Side-chain recognition between a nanobody and a Panacea domain protein

The target was the antitoxin SocA-like Panacea domain-containing protein from Rhodospirillales.

Target sequence: MQFAIKSCLDVVIWFSDRALNDREYIQPQKLHRLMFLAQAYYTVAYPGRKLMPATFVTDNFGPVEPTVFHAFAYGRPPHLEGNPVPDQAAHFLDSIWRRFGQYSADQLNKRLNEHPAVAAAMNKGPNEEVPFAEMVKFYQGEAAAKGAAPSADQVVRPRVMRSQSGKPVAVKGWNPKALTPKKPE

Starting nanobody, numbered sequentially along the chain: EVQLVESGGGLVQPGGSLTLSCAASGSTSNIFVMAWYRQAPGKKRELVAGISRNGSAYYMDSVKGRFTISRDNAKNSVYLQMNSLRAEDTAVYYCTALGRSPATKRLKPYWGQGTLVTVSS

Folding the sequences together gives this model.
């Protein structure tokens, strides 16, 4: 399986830093919901590919990723810097943030509880896996047709726009660890 | 339930090496993540390194390149190889695992008793 980002911790750190850039003290539940959305929408946008290695299992408030759940048990670990996120993936993550980052943890919980595969797993009880194929299926058209979530083409921002003069201009995504020469650590 | 027993701590000189071991027993098929935390005197317990069920390892910045976490599925064990040790690595090191509680079926962290590492000349 090819992954755009090798670790789910790199994704959660990216979202945590993105929220801090907007002066938000992001709740752990919101981080888990954004990771769920990013994982699902990525495969809708890029069929056959996954954003990151992750598994989502039910908890009291919705699906969580166990690696992130454990590592962030006492809040974001200080001095846990993630690996650089490639610019293409960072642009995608920024699209997710711009679309969904305005919502509270509670609002995202309500939205994800409307997801049929999430609802089915939640009804079975805690620690039930939300199958990846079912995560993705809802966002392949059903959610948009029902007005429950935007389509992938409404979420993923274009990489190129036209200036007022009509010339192509690259759309910059937010990436705090842009690929520039610097020492690791 | 899951029980975790650490071993391998001790006294070592700066620049030296130690290997910590953590043996898991009990309901080990329900473990998603294993990790090491440490607590120096007067400080909060902090994450050092962890390894997920899928084998992905992660490290705090201060130990990257010096510490390596690994696992042995046959022995239900994880190891922390600590090289180039420094005085600031002195702490009690705790093994922890995230698994399903049999009683509630919720994710629950389990902890070992700790093993002392002292880095001193």
């Amino acid at each position: 399986m090819q992954f755009a980002i090798k670790s789910c911790l790199d994704v959660v750190i990216w979202f945590s830093d993105r929220a801090l850039n907007d002066r938000e003290y992001i709740q752990p539940q919101k981080l888990h919901r954004l990771m769920f959305l990013a994982q699902a929408y990525y495969t809708v946008a890029y069929p056959g590919r996954k954003l990151m290695p992750a598994t989502f299992v039910t908890d009291n408030f919705g699906p969580v990723e166990p690696t992130v759940f454990h590592a962030f048990a006492y809040g974001r670990p200080p001095h846990l810097e993630g690996n650089p996120v490639p610019d293409q993936a960072a642009h995608f993550l920024d699209s997710i943030w711009r679309r969904f980052g305005q919502y509270s943890a509670d609002q995202l919980n309500k939205r994800l509880n409307e997801h049929p595969a999430v609802a089915a797993a939640m009804n079975k009880g805690p620690n039930e896996e939300v199958p990846f194929a079912e995560m993705v299926k809802f966002y392949q058209g059903e959610a948009a047709a029902k007005g429950a979530a935007p389509s992938a083409d409404q979420v993923v921002r274009p990489r190129v726009m036209r200036s007022q003069s009509g010339k192509p201009v690259a759309v910059k995504g937010w990436n705090p660890k842009a690929l520039t020469p610097k020492k690791p650590e | 339930e899951v029980q975790l027993v650490e071993s391998g701590g001790g006294l070592v000189q700066p620049g030296g090496s130690l290997t910590l071991s953590c043996a898991a027993s009990g309901s080990t098929s329900n473990i998603f993540v294993m990790a090491w935390y440490r607590q120096a005197p007067g400080k909060k317990r902090e994450l050092v390194a962890g390894i997920s069920r899928n084998g992905s390892a992660y490290y705090m910045d201060s130990v990257k390149g010096r510490f390596t976490i690994s696992r042995d599925n046959a022995k239900n064990s994880v190891y922390l190889q600590m090289n180039s040790l420094r005085a600031e690595d002195t702490a009690v090191y705790y093994c922890t695992a995230l698994g399903r509680s049999p009683a509630t079926k919720r994710l629950k962290p389990y902890w070992g008793q700790g093993t002392l590492v002292t880095v001193s000349s």

All structures and changes in binding described here came from prediction, not from experiment.

The first variant, T96Y in the nanobody's CDR3, was predicted to be strongly deleterious. The threonine had lain against target H70 and hydrogen-bonded to it, whereas tyrosine gave no reliable model of the complex. The site probably had too little room for a large side chain. The starting design remained the incumbent.

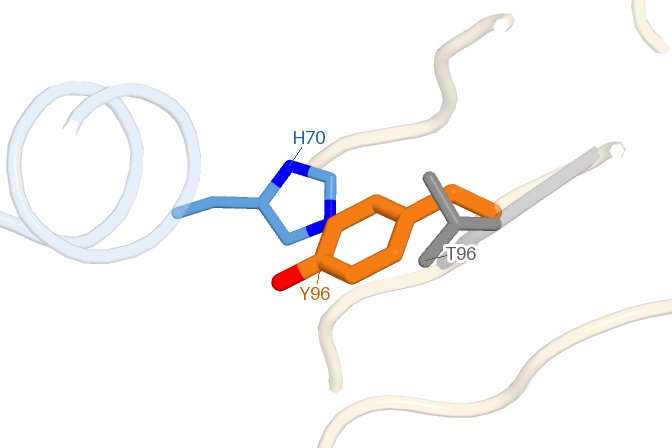
T96Y is overlaid on the earlier design's pose beside target H70, with the old side chain gray, the new one orange and the target blue. Each close-up shows one of several predicted models, with close polar atoms joined by dashes; the description keeps to bonds found in a majority of the models.

G99A, also in CDR3, was predicted to be strongly beneficial and was carried forward. Neither residue made a lasting target contact, although binder F32 moved from target N127 to V57. The added methyl group may have acted indirectly, restricting a loop that glycine had left flexible.

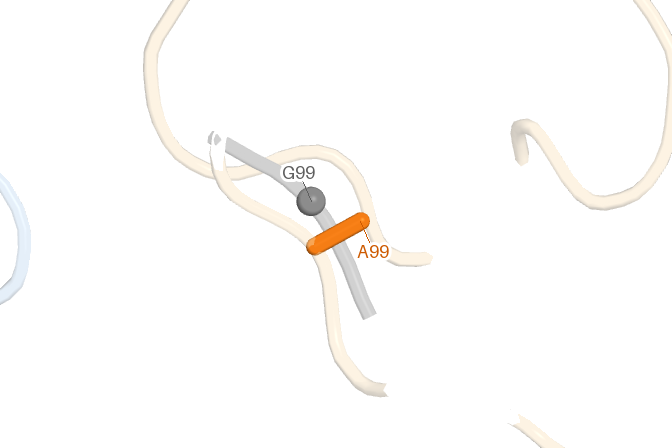
G99A is shown with no target residue near enough to draw.

For R53N in CDR2, the prediction was strongly deleterious. Neither side chain engaged the target consistently, and binder F32 slipped back from target V57 to N127. Direct contacts did not explain the result, but the loss of a positive charge may have mattered.

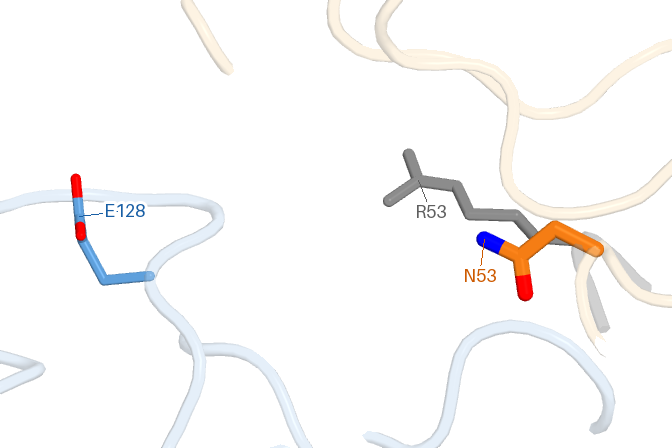
R53N is shown with target E128.

The CDR3 mutation L107K was predicted to be highly deleterious. Leucine had rested against target V57, D59 and F69. Lysine kept the F69 contact, reached target V64, formed a salt bridge with D59 and hydrogen-bonded to N127 and the T58 backbone. These new bonds apparently did not repay the cost of stripping water from a charge beside hydrophobic residues.

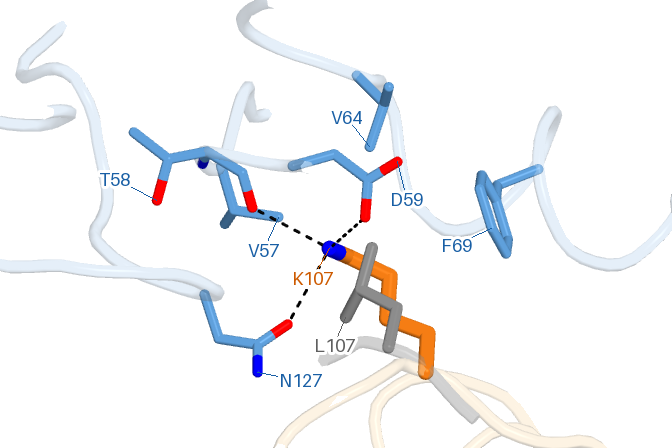
L107K is shown among target V57, T58, D59, V64, F69 and N127.

S56N in CDR2 was predicted to be beneficial, and it joined G99A in the incumbent. Serine had made no persistent contact, while the longer asparagine just grazed target P53. That extra reach may have helped, though so light a touch was thin evidence for a mechanism.

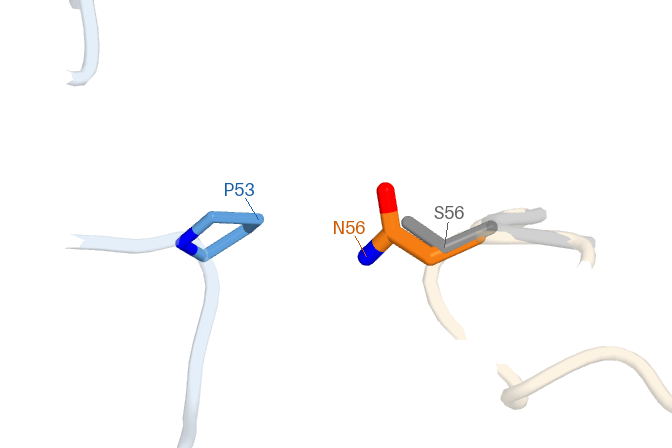
S56N is shown beside target P53.

With R53K, the predicted effect was neutral, and arginine was retained. Lysine likewise had no regular partner on the target. Its tolerance, set against the cost of asparagine, suggested that the position needed a long, positively charged side chain more than it needed arginine itself.

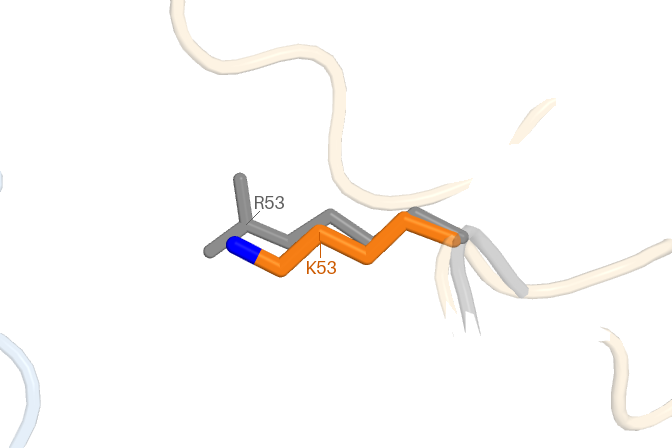
R53K is shown with no target residue within drawing range.

A variant combining Y58V and Y59F in CDR2 with K105Y in CDR3 was predicted to be deleterious. Binder Y58 had covered target L9, T67 and A71, and valine no longer reached A71. Position 59 brushed target L80 before and after, adding a faint contact with L9, while position 105 lost its contact with target P126. Reduced packing was a plausible cause, but the three effects could not be separated.

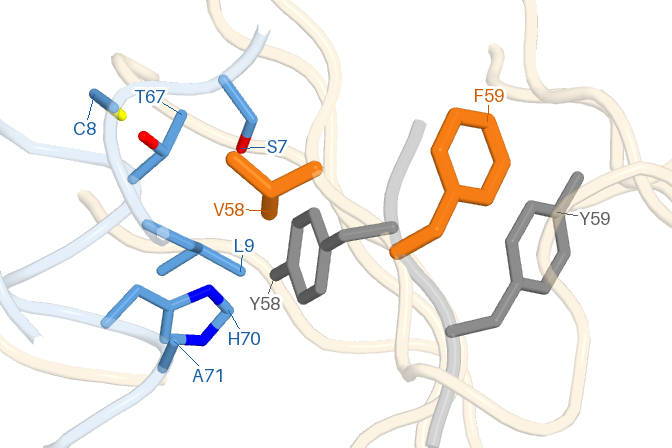
Y58V and Y59F are shown with target S7, C8, L9, T67, H70 and A71.

T96L was predicted to be strongly deleterious. Leucine lacked the hydroxyl that had bonded to target H70, and the nanobody could no longer be placed with confidence. Taken with T96Y, this pointed to a site suited to a small polar residue.

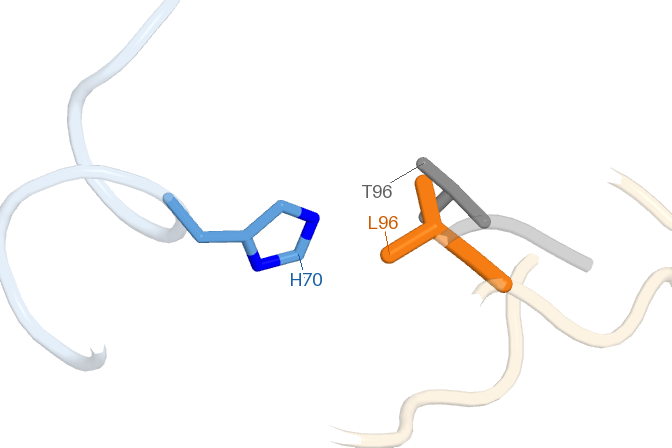
T96L is shown next to target H70.

Together, S52E, Y58L and R106Y were predicted to be markedly deleterious. Binder S52 had only skimmed target T67; glutamate hydrogen-bonded to T55 and T67 but brought its negative charge close to target E65. Leucine at 58 traded target A71 for S7, and tyrosine at 106 lay more fully against target N60 than arginine had. The whole nanobody also shifted. Charge repulsion and loss of the ring at 58 could each have contributed.

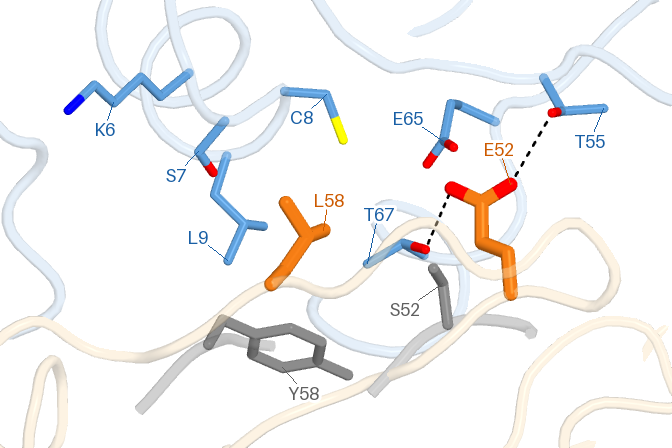
Y58L and S52E are shown with target K6, S7, C8, L9, T55, E65 and T67.

In CDR1, V33K gave a strongly deleterious prediction. Valine had nestled against target P66 and H70, and with lysine no dependable binding arrangement emerged. A long, charged chain was probably a poor substitute for a compact nonpolar group between these rings.

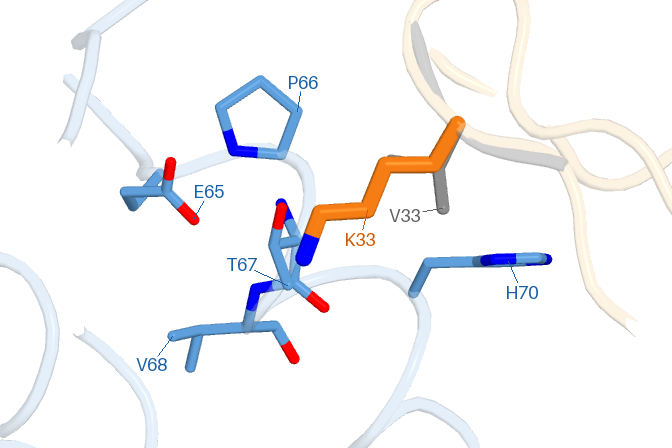
V33K is overlaid on the earlier design's pose with target E65, P66, T67, V68 and H70.

K105G was predicted to be neutral and was not adopted. Glycine gave up the lysine's contact with target P126, which therefore seemed to contribute little. Loss of the same contact was thus an unlikely explanation for the earlier variant containing K105Y.

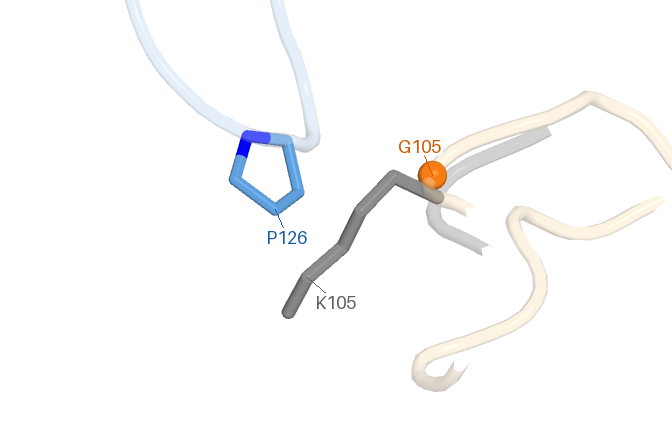
K105G is shown beside target P126.

The CDR3 combination of R100L, A103S and K105R was predicted to be highly deleterious. In the incumbent, R100 had hydrogen-bonded to the backbone and side chain of target T58, both R100 and K105 had touched target P126, and A103 had no stable contact. The variant yielded no trustworthy complex. Leucine could not have replaced the arginine's hydrogen bonds, although its effect was not isolated.

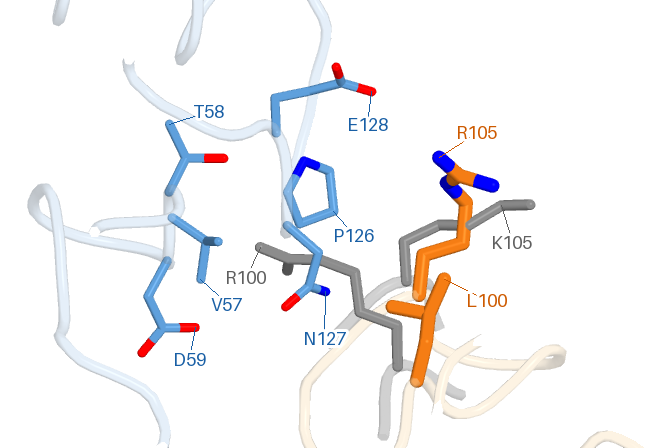
R100L and K105R are shown with target V57, T58, D59, P126, N127 and E128.

On its own, S52R was predicted to be deleterious. Where serine had scarcely met target T67, arginine hydrogen-bonded to it and to the P53 backbone, and formed a salt bridge with E65. Elsewhere, binder M60 lost target P77 and binder D61 lost its backbone bond to target H79. Since neither charge at 52 had fared well, a long side chain there may have disturbed the nanobody's seating.

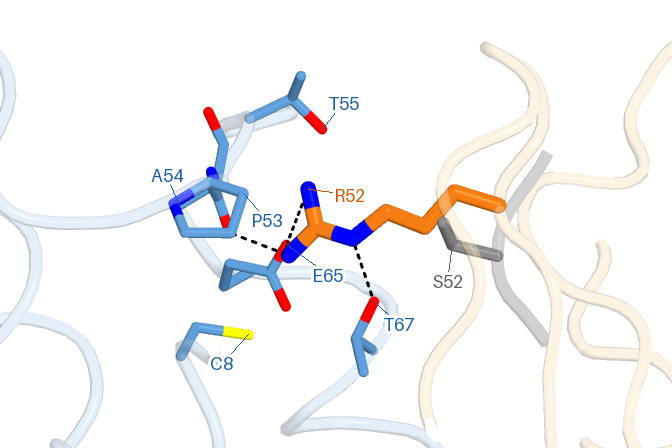
S52R is shown with target C8, P53, A54, T55, E65 and T67.

The prediction for Y58A was strongly deleterious. Without the ring that had spanned target L9, T67 and A71, no convincing pose was found. This mutation isolated position 58 and suggested that losing its broad packing surface had also hurt the valine and leucine variants.

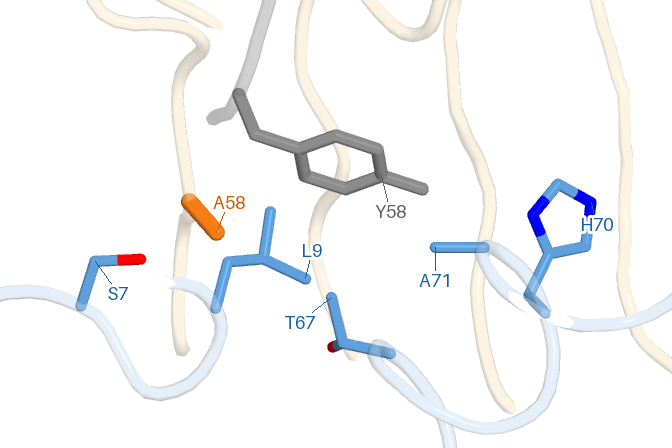
Y58A is shown with target S7, L9, T67, H70 and A71.

Y58S, R100N and K105V were jointly predicted to be strongly deleterious. They removed the ring lying on target L9, T67 and A71, the arginine bonded to target T58 and the lysine beside target P126, leaving the binding geometry uncertain. Given Y58A, the small residue at 58 might alone have been enough.

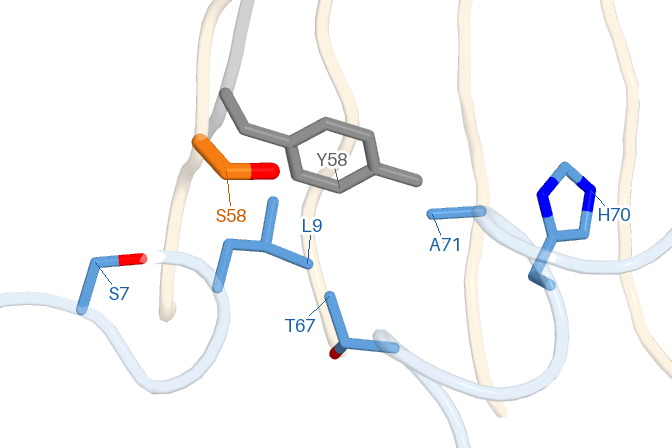
Y58S is shown with target S7, L9, T67, H70 and A71.

The variant carrying A35Y, R100H and P109Q was predicted to be severely deleterious. Binder A35 and P109 had each lightly touched target H70, and R100 had bonded to target T58. No reliable complex was obtained. Tyrosine at 35 may have crowded the histidine, but no single mutation could be blamed.

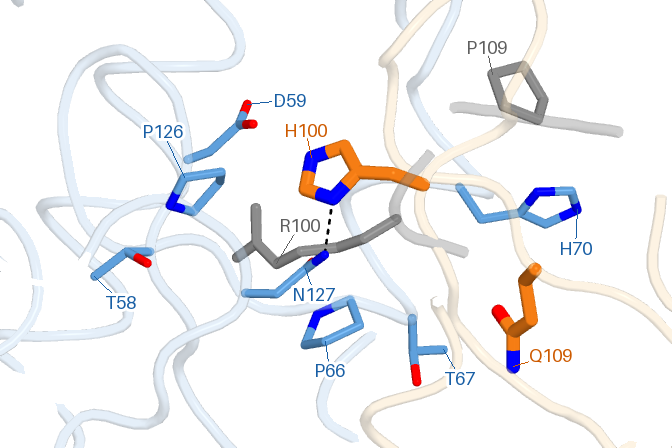
R100H and P109Q are shown with target T58, D59, P66, T67, H70, P126 and N127.

L107K, now in the incumbent containing S56N, was again predicted to be strongly deleterious. Lysine once more paired with target D59 and bonded to N127 and the T58 backbone, this time keeping contact with both V57 and F69. Binder F32 again left target V57. The repeat supported a preference for a nonpolar side chain at 107.

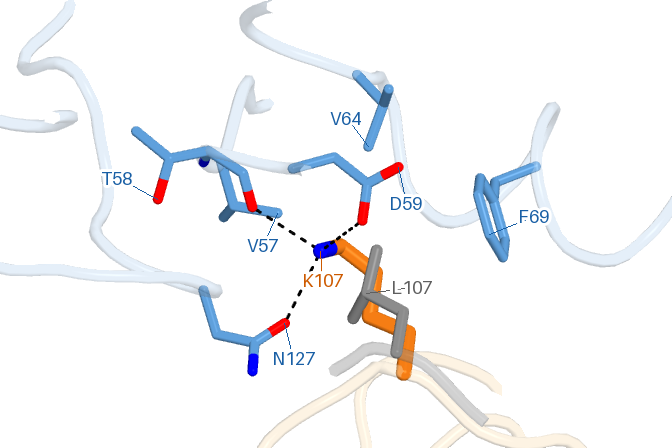
L107K is shown with target V57, T58, D59, V64, F69 and N127.

A57P, R100Q and P109I were together predicted to be beneficial, and all were kept. Isoleucine at 109 packed against target H70, which proline had only grazed. Glutamine at 100 exchanged the arginine's bonds to target T58 for bonds to N127 and the P126 backbone. Position 57 still had no lasting contact, though proline may have stiffened CDR2. Binder Y37 also came against target H70, while binder T96 kept only its hydrogen bond there. The gain could not be assigned to any one mutation.

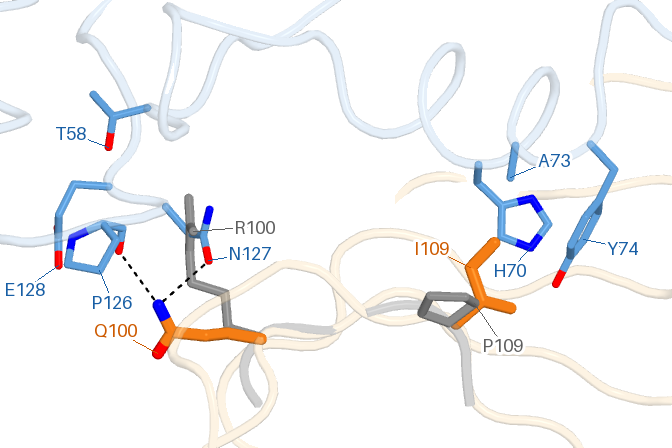
R100Q and P109I are shown with target T58, H70, A73, Y74, P126, N127 and E128.

The best design thus carried S56N, A57P, G99A, R100Q and P109I. Its interface was modelled with confidence, and it was predicted to bind far better than the starting nanobody.

Final sequence: EVQLVESGGGLVQPGGSLTLSCAASGSTSNIFVMAWYRQAPGKKRELVAGISRNGNPYYMDSVKGRFTISRDNAKNSVYLQMNSLRAEDTAVYYCTALAQSPATKRLKIYWGQGTLVTVSS

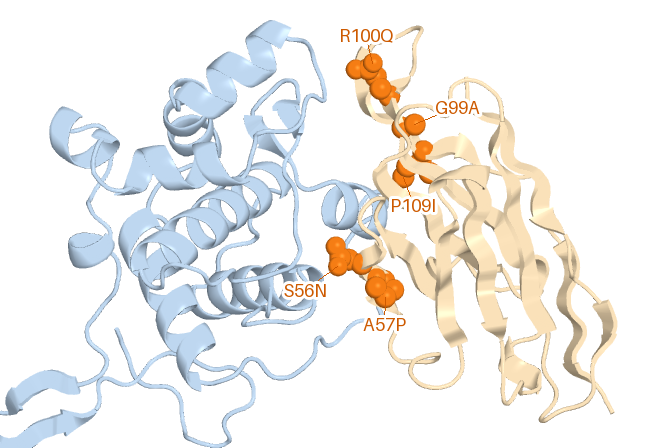
The final complex is shown with the target pale blue, the binder pale orange and the side chains that differ from the start as orange spheres.

The predictions favored a binder fitted closely around the helical surface formed by target P66, T67, F69, H70 and A71. On the binder, this meant a broad aromatic ring at 58, a compact nonpolar residue at 33, a small hydrogen-bonding residue at 96 and a hydrophobic one at 107. Binder F32, Y37, L98 and W111 added packing but were never varied. Alanine at 99 and asparagine at 56 were each favored individually, whereas proline at 57, glutamine at 100 and isoleucine at 109 were supported only as a set. A positive charge seemed worth keeping at 53, where arginine paired with target E129 in the final model, while the side chain at 105 appeared dispensable.

The predictions disfavored bulk at 96, long charged residues at 52, smaller residues at 58 and lysine at 33 or 107. At both 52 and 107, a new salt bridge came with weaker predicted binding, suggesting that added polar bonds were no substitute for a close fit on this surface.